Engineer: The target is a DUF4054 domain-containing protein from Thioclava.

Target sequence: MSFDILFCRNQEDVLDLKNHTDFLALFDADIGGRVYDGYDDFYVTDQTLAIADARLAVALTSAGIGSHEVQSEIPNGFCDIDARTAHWSYLLRCYPALLEMLRENIRDHGPLVCAYG

Starting minibinder: SYHLFFLEELVEKLKKDLTPKKKYLYFVIIERLLEDIIETEDDISEFKDLIDEAFELFLENYDKFKEKFPDDIDDLERIVEVFKEIKEKLASQ

Predicted complex (target, then binder):
């Protein structure tokens, strides 16, 4: 099974992830999202990323992963891997840098839309 | 543990009034989570009640998923298979 996750703006793909369902779940604070029939796309803003950061902090704490154990940068090729081939704890250690990359993109270029399926 | 925390949260969310698409998403997340539990955990007995509840919820929605997502039947069967696999591991403990 392949579950694609796309962060985009207009016609520009900013981040395309394969099977990173644990990353998508960080955005599960569904308070600001709208549900259309068959479409659950949502806006990604500073506010949605702040919620995702908070959820990731809880996940890291629950996993026993300290802040000094997370990656400071996204590893080369990380965004191209199939997440099903990687250990979940490795993924969690990389996600803070991934959220920061999205935050920097939004700061420089405005909000994104996340589509998945 | 991380996996127990996450599974409990997902099962509670599935009890809410959700669209079929959102329920389906949560079961896709649960599928990956169960695969991770199978691969990572030696003793999964503490997960039993949550796994049983998640499977009951999945079966309650199975026909709706087949109707709404006919192109995803292979994916739905994969979710069934991961539930069978983890329940077999439970039974062996």
């Amino acid at each position: 099974m392949s579950f694609d996750i796309l962060f985009c703006r207009n016609q520009e793909d900013v981040l395309d992830l394969k099977n990173h369902t644990d990353f998508l779940a960080l955005f599960d604070a569904d308070i600001g999202g709208r549900v259309y029939d068959g479409y659950d796309d949502f806006y990604v803003t500073d506010q949605t990323l702040a919620i995702a950061d908070a959820r990731l902090a809880v996940a890291l704490t629950s996993a026993g992963i300290g802040s000094h154990e997370v990656q400071s940068e996204i590893p080369n090729g990380f965004c191209d891997i199939d997440a099903r081939t990687a250990h979940w704890s490795y993924l969690l250690r990389c996600y803070p840098a991934l959220l920061e990359m999205l935050r920097e993109n939004i700061r420089d270029h405005g909000p994104l839309v996340c589509a998945y399926g | 543990s991380y996996h127990l925390f996450f599974l409990e949260e997902l099962v509670e969310k599935l009890k809410k009034d959700l669209t079929p698409k959102k329920k389906y998403l949560y079961f896709v997340i649960i599928e990956r989570l169960l695969e991770d539990i199978i691969e990572t955990e030696d003793d999964i007995s503490e997960f039993k009640d949550l796994i049983d509840e998640a499977f009951e919820l999945f079966l309650e929605n199975y026909d709706k998923f087949k109707e709404k997502f006919p192109d995803d039947i292979d994916d739905l069967e994969r979710i069934v298979e991961v539930f069978k696999e983890i329940k077999e591991k439970l039974a062996s403990q």

Analyst: Every structure and outcome here is computed rather than measured, so all statements about binding are predictions.

Engineer: What does Y26E do, in the binder's helix 2?

Analyst: Y26 has no consistent contact with the target. The mutation is predicted to destabilize the complex, and the binder can no longer be placed reliably. The contacts don't explain this, though the tyrosine may support the binder's own fold. The starting design remains the baseline.

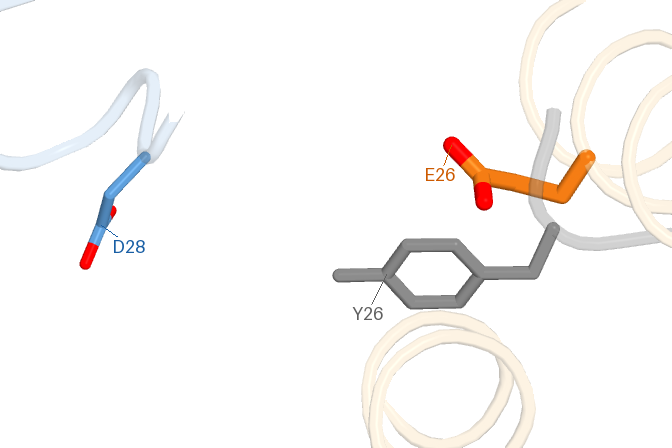
Y26E near target D28, with the old side chain in gray, the new one in orange and target residues in blue. Here and below, any dashes link polar atoms that lie close in one sampled model; a bond that most other predictions lack is treated as absent in the text.

Engineer: And I29S, a turn along the same helix?

Analyst: I29 only grazes target T21 and A25. Serine is predicted to destabilize the complex severely, leaving its arrangement uncertain, so I29 stays. A small polar side chain probably covers this patch poorly, and serine also favors helices less.

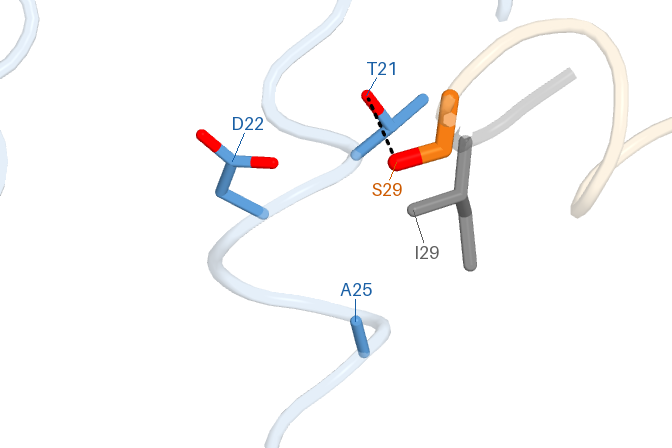
I29S with target T21, D22 and A25.

Engineer: What about D36R, further down helix 2?

Analyst: D36 rests against target W88, close to the like charge of target D22. Arginine is predicted to stabilize the complex greatly, and this design becomes the baseline. R36 lies against target W88 and L92. Binder H3 gains target S62 and binder K21 gains target F3 and G117, although binder F6 leaves target A25. The likely benefits are relief of charge repulsion and a longer side chain that can cover hydrophobic surface.

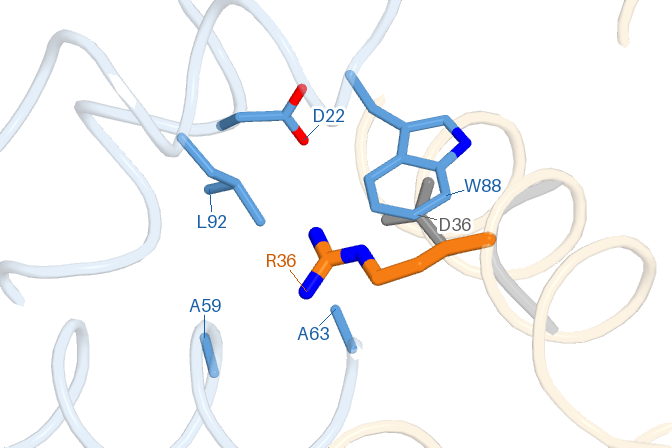
D36R with target D22, A59, A63, W88 and L92, the old binder overlaid on the new pose.

Engineer: How does Y24A fare, near the start of helix 2?

Analyst: Y24 sits against target M1 and F3. The prediction is that alanine stabilizes the complex, so it joins R36 in the baseline. A24 keeps only the M1 contact, and binder D75 now meets M1 too. Removing the ring may give the target's N-terminus room to settle against the binder.

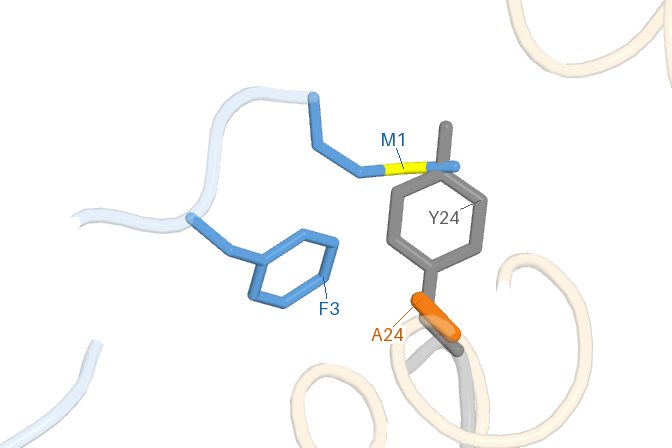
Y24A with target M1 and F3.

Engineer: What happens with R32F, in the middle of that helix?

Analyst: R32 lies against target D22, forms a salt bridge with it and hydrogen bonds to the backbone of target A86. Phenylalanine is predicted to destabilize the complex sharply and is not kept. The binder shifts, bringing F32 against target M1, F3, N19, T21 and R84, while binder Y2 trades target V58 for D22, A63 and W88. These contacts apparently cannot replace the polar bonds that position the helix.

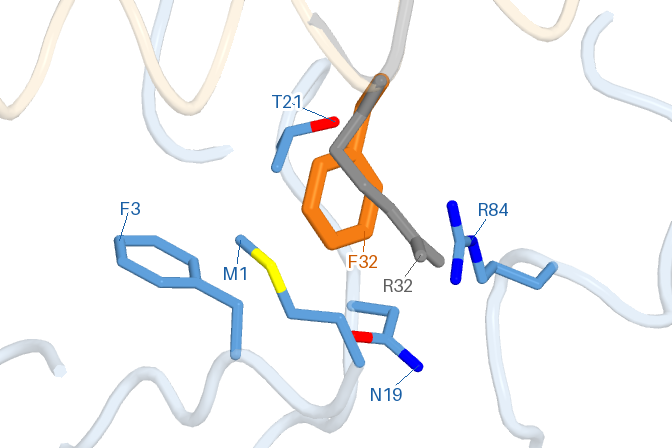
R32F with target M1, F3, N19, T21 and R84, the old binder overlaid on the new pose.

Engineer: Does D42P, in a binder loop, change anything?

Analyst: D42 makes no lasting target contact. The predicted stability of the complex is about the same, and the baseline stands. Proline also stays clear of the target, and the loop seems to tolerate its rigid backbone.

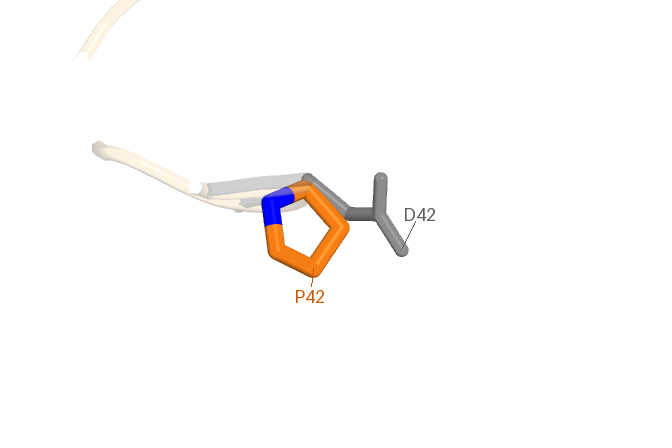
D42P, with no target residue near enough to draw.

Engineer: And F5I, in helix 1?

Analyst: F5 has no steady partner on the target. Isoleucine is predicted to leave the complex essentially as stable as before, and is not adopted. It finds no partner either, so the swap probably lies outside the interface.

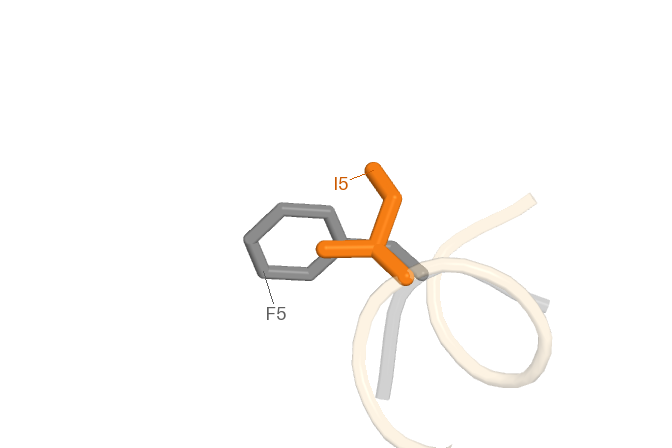
F5I, with no target residue in drawing range.

Engineer: What does R36D do on the current baseline?

Analyst: R36 covers target W88 and L92. Going back to aspartate is predicted to destabilize the complex greatly, so arginine stays. D36 reaches only W88. Binder H3 loses target S62, binder R32 its bond to target A86, and binder E39 its packing against W88. A short acidic residue here seems to loosen neighboring contacts as well as its own.

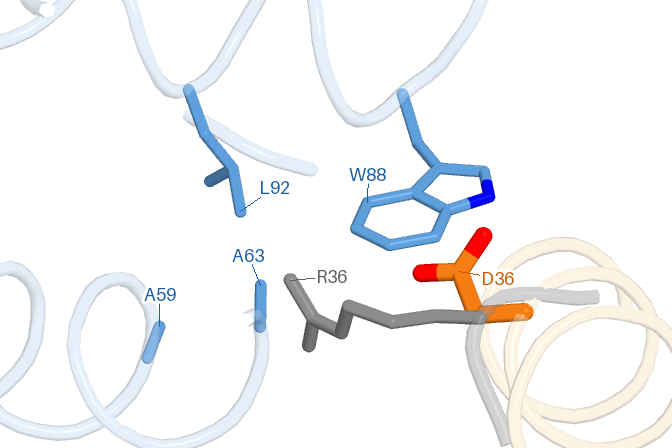
R36D with target A59, A63, W88 and L92.

Engineer: How about F69H, in another binder loop?

Analyst: F69 leans on target M1. No appreciable change in stability is predicted, and the baseline holds. H69 lets go of M1, while binder V28 moves from target F3 to M1, and binder K21 exchanges F3 for a hydrogen bond to the backbone of target Y116. These rearrangements may offset the loss.

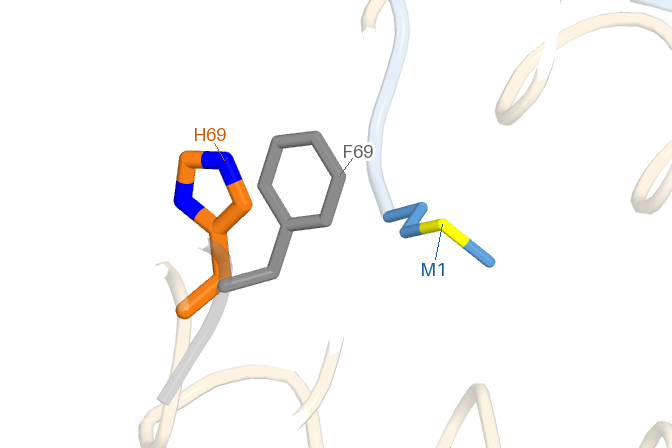
F69H with target M1.

Engineer: What comes of E35H, in helix 2?

Analyst: E35 just brushes target W88. The mutation is predicted neither to stabilize nor to destabilize the complex noticeably, so E35 remains. Histidine touches W88 just as lightly, and binder K22 gains packing against target D40. Position 35 is probably too peripheral for the ring to help.

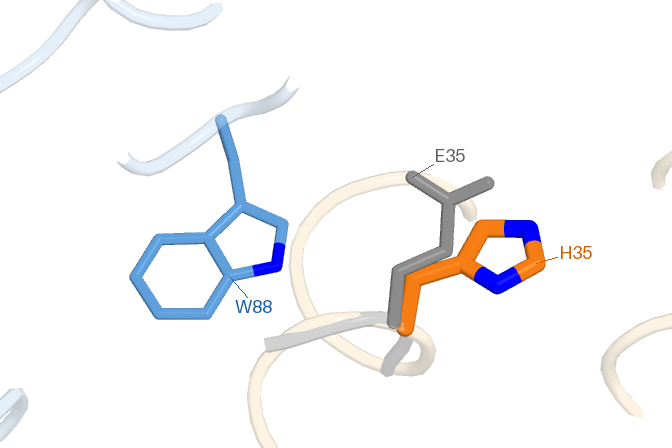
E35H with target W88.

Engineer: And K22N, at the near end of helix 2?

Analyst: Binder K22 forms a salt bridge with target D40. Predicted stability hardly moves, and the baseline is unchanged. N22 hydrogen bonds to the same aspartate, suggesting that a neutral polar partner serves about as well as a charged one.

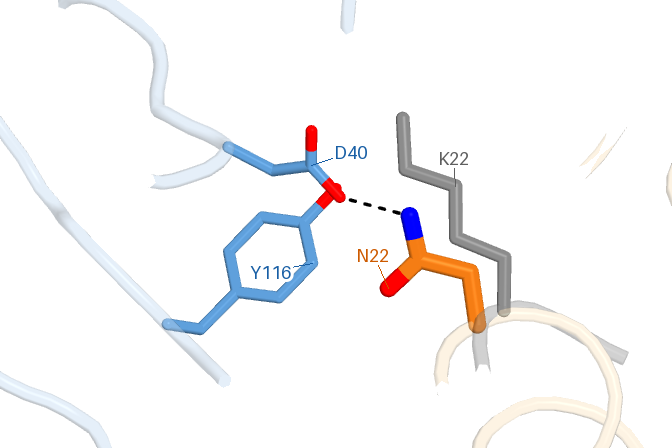
K22N with target D40 and Y116.

Engineer: What does R32Y give?

Analyst: It replaces the arginine that holds target D22 and the backbone of target A86. The complex is predicted to be strongly destabilized, and R32 stays. Y32 rests on target T21 in a shifted pose. Binder R36 takes up a salt bridge with D22, but binder Y2 and H3 lose target S62, and Y2 also loses target V58. Tyrosine's hydroxyl is apparently no substitute for arginine's charged tip.

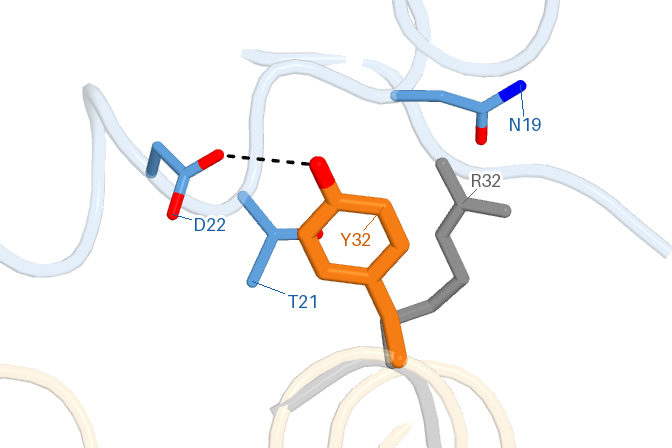
R32Y with target N19, T21 and D22, the old binder overlaid on the new pose.

Engineer: What about E39N, toward the far end of helix 2?

Analyst: E39 hydrogen bonds to target H87 and W88 and lies along W88. Asparagine is predicted to destabilize the complex and is dropped. N39 has no persistent target contact, probably because it is too short. Elsewhere, binder T19 and K21 pick up target D40, while binder K22 loses its salt bridge there and binder H3 leaves target S62.

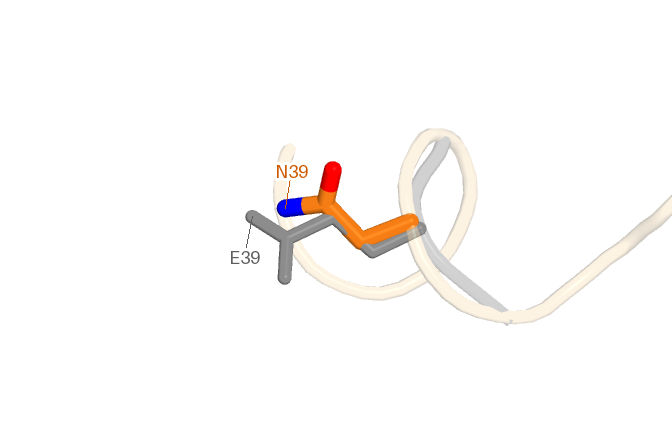
E39N, the old binder overlaid on the new pose, with no target residue near enough to draw.

Engineer: How does E35A compare with the baseline?

Analyst: E35 has only its glancing contact with target W88. With alanine, the complex is predicted to be about equally stable, so nothing is carried forward. A35 still skims W88. Glutamate, histidine and alanine all fare alike, which suggests that this side chain contributes little.

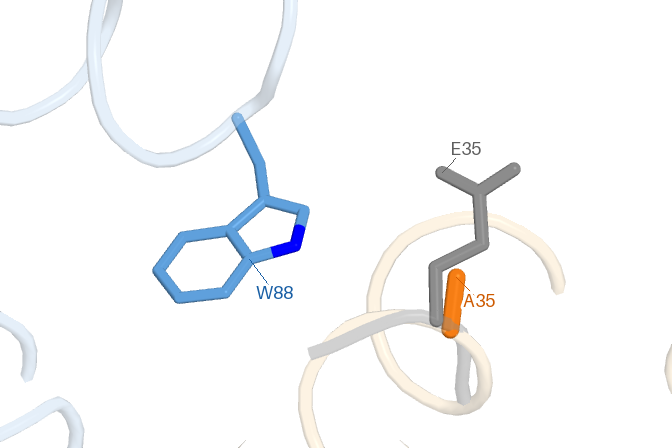
E35A with target W88.

Engineer: And the charge reversal R32E?

Analyst: R32 is again the link to target D22 and A86. Glutamate is predicted to destabilize the complex heavily, and the baseline keeps arginine. The binder adopts a different pose, with E32 in a salt bridge to target R84. An acid would be expected to repel D22, but the neutral rings also move the binder, so the common cause is probably the loss of arginine's bonds.

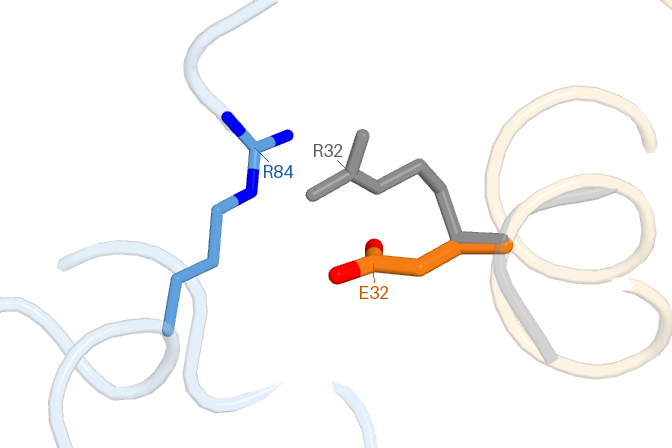
R32E with target R84, the old binder overlaid on the new pose.

Engineer: What does R36E do?

Analyst: R36 spans target W88 and L92. The mutation is predicted to destabilize the complex, though less than aspartate does, and is not retained. E36 keeps W88 but misses L92. Binder H3 loses target S62, and binder T40 loses target A63. Glutamate's extra length may soften the penalty, but both acids lack arginine's reach and put negative charge in the region of target D22.

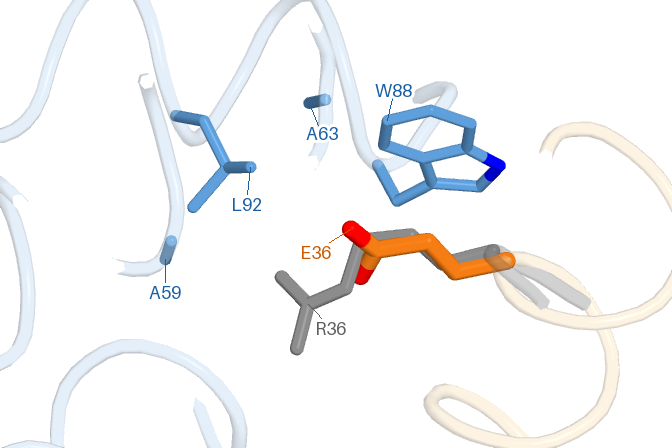
R36E with target A59, A63, W88 and L92.

Engineer: How about A24L?

Analyst: Binder A24 touches target M1. Leucine is predicted to destabilize the complex, so alanine remains. L24 touches the same methionine and gains nothing, so the contacts alone don't explain the difference. Since tyrosine also fares worse than alanine, the site probably has little room for bulk.

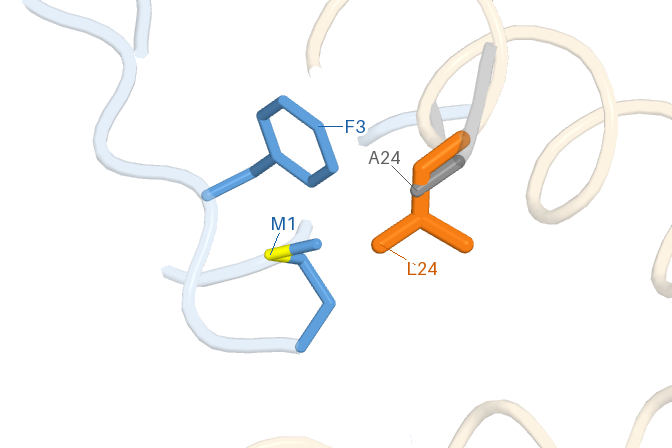
A24L with target M1 and F3.

Engineer: What is the effect of I29M?

Analyst: In the current baseline, I29 sits against target T21 and A25. Methionine is predicted to stabilize the complex and enters the baseline. M29 contacts target L24 and A25. In helix 1, binder F6 gains target V58 and A59, while binder Y2 gives up A59 and S62. A flexible, unbranched hydrophobic chain probably fits this patch better than isoleucine, while supplying the coverage that serine lacks.

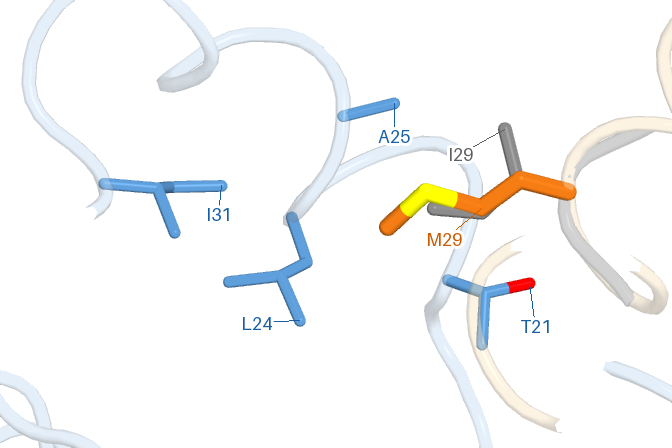
I29M with target T21, L24, A25 and I31.

Engineer: And T40M, at the end of helix 2?

Analyst: Binder T40 nestles against target A63 and W88. The prediction has methionine destabilizing the complex, so threonine stays. M40 has the same partners, while binder R78 comes near the like charge of target R84. That repulsion or the added bulk could be responsible, but the contacts don't settle it.

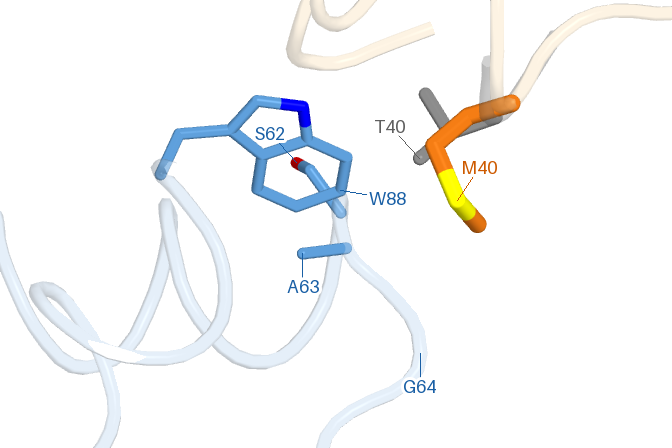
T40M with target S62, A63, G64 and W88.

Engineer: Which design is best overall?

Analyst: It is Y24A+I29M+D36R, which is predicted to form a far more stable complex than the starting design, with a confidently modelled interface.

Final sequence: SYHLFFLEELVEKLKKDLTPKKKALYFVMIERLLERIIETEDDISEFKDLIDEAFELFLENYDKFKEKFPDDIDDLERIVEVFKEIKEKLASQ

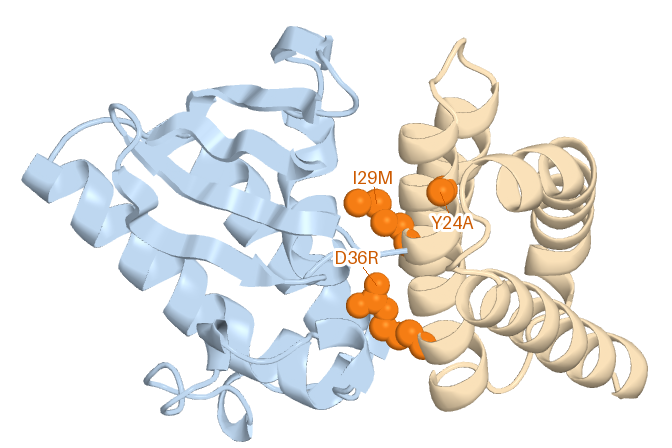
The whole final complex, with the target in pale blue, the binder in pale orange and side chains that differ from the start as orange spheres.

Engineer: So what does this target want from a binder?

Analyst: The predictions favor an interface carried by binder helix 2. They favor arginine at 32, bonded to target D22 and the backbone of A86, and arginine at 36, reaching across target W88 and L92. Binder position 29 suits a flexible hydrophobic residue against target L24 and A25, and position 24 a small one beside target M1. Glutamate at 39 reaches target H87 and W88, with a compact threonine at 40 alongside.

Other modelled contacts are not tested by mutation. Binder L25 and V28 cover target F3 and T21, binder F6 lies against target R55, V58 and A59, and binder E9 and K13 form salt bridges with target R55 and D28. Binder positions 5, 22, 35, 42 and 69 tolerate the substitutions tried.

The predictions argue against rings or glutamate at binder position 32, acids at 36, serine at 29, bulk at 24 or 40, and the shorter asparagine at 39. They also favor keeping binder Y26, even though it has no steady contact with the target.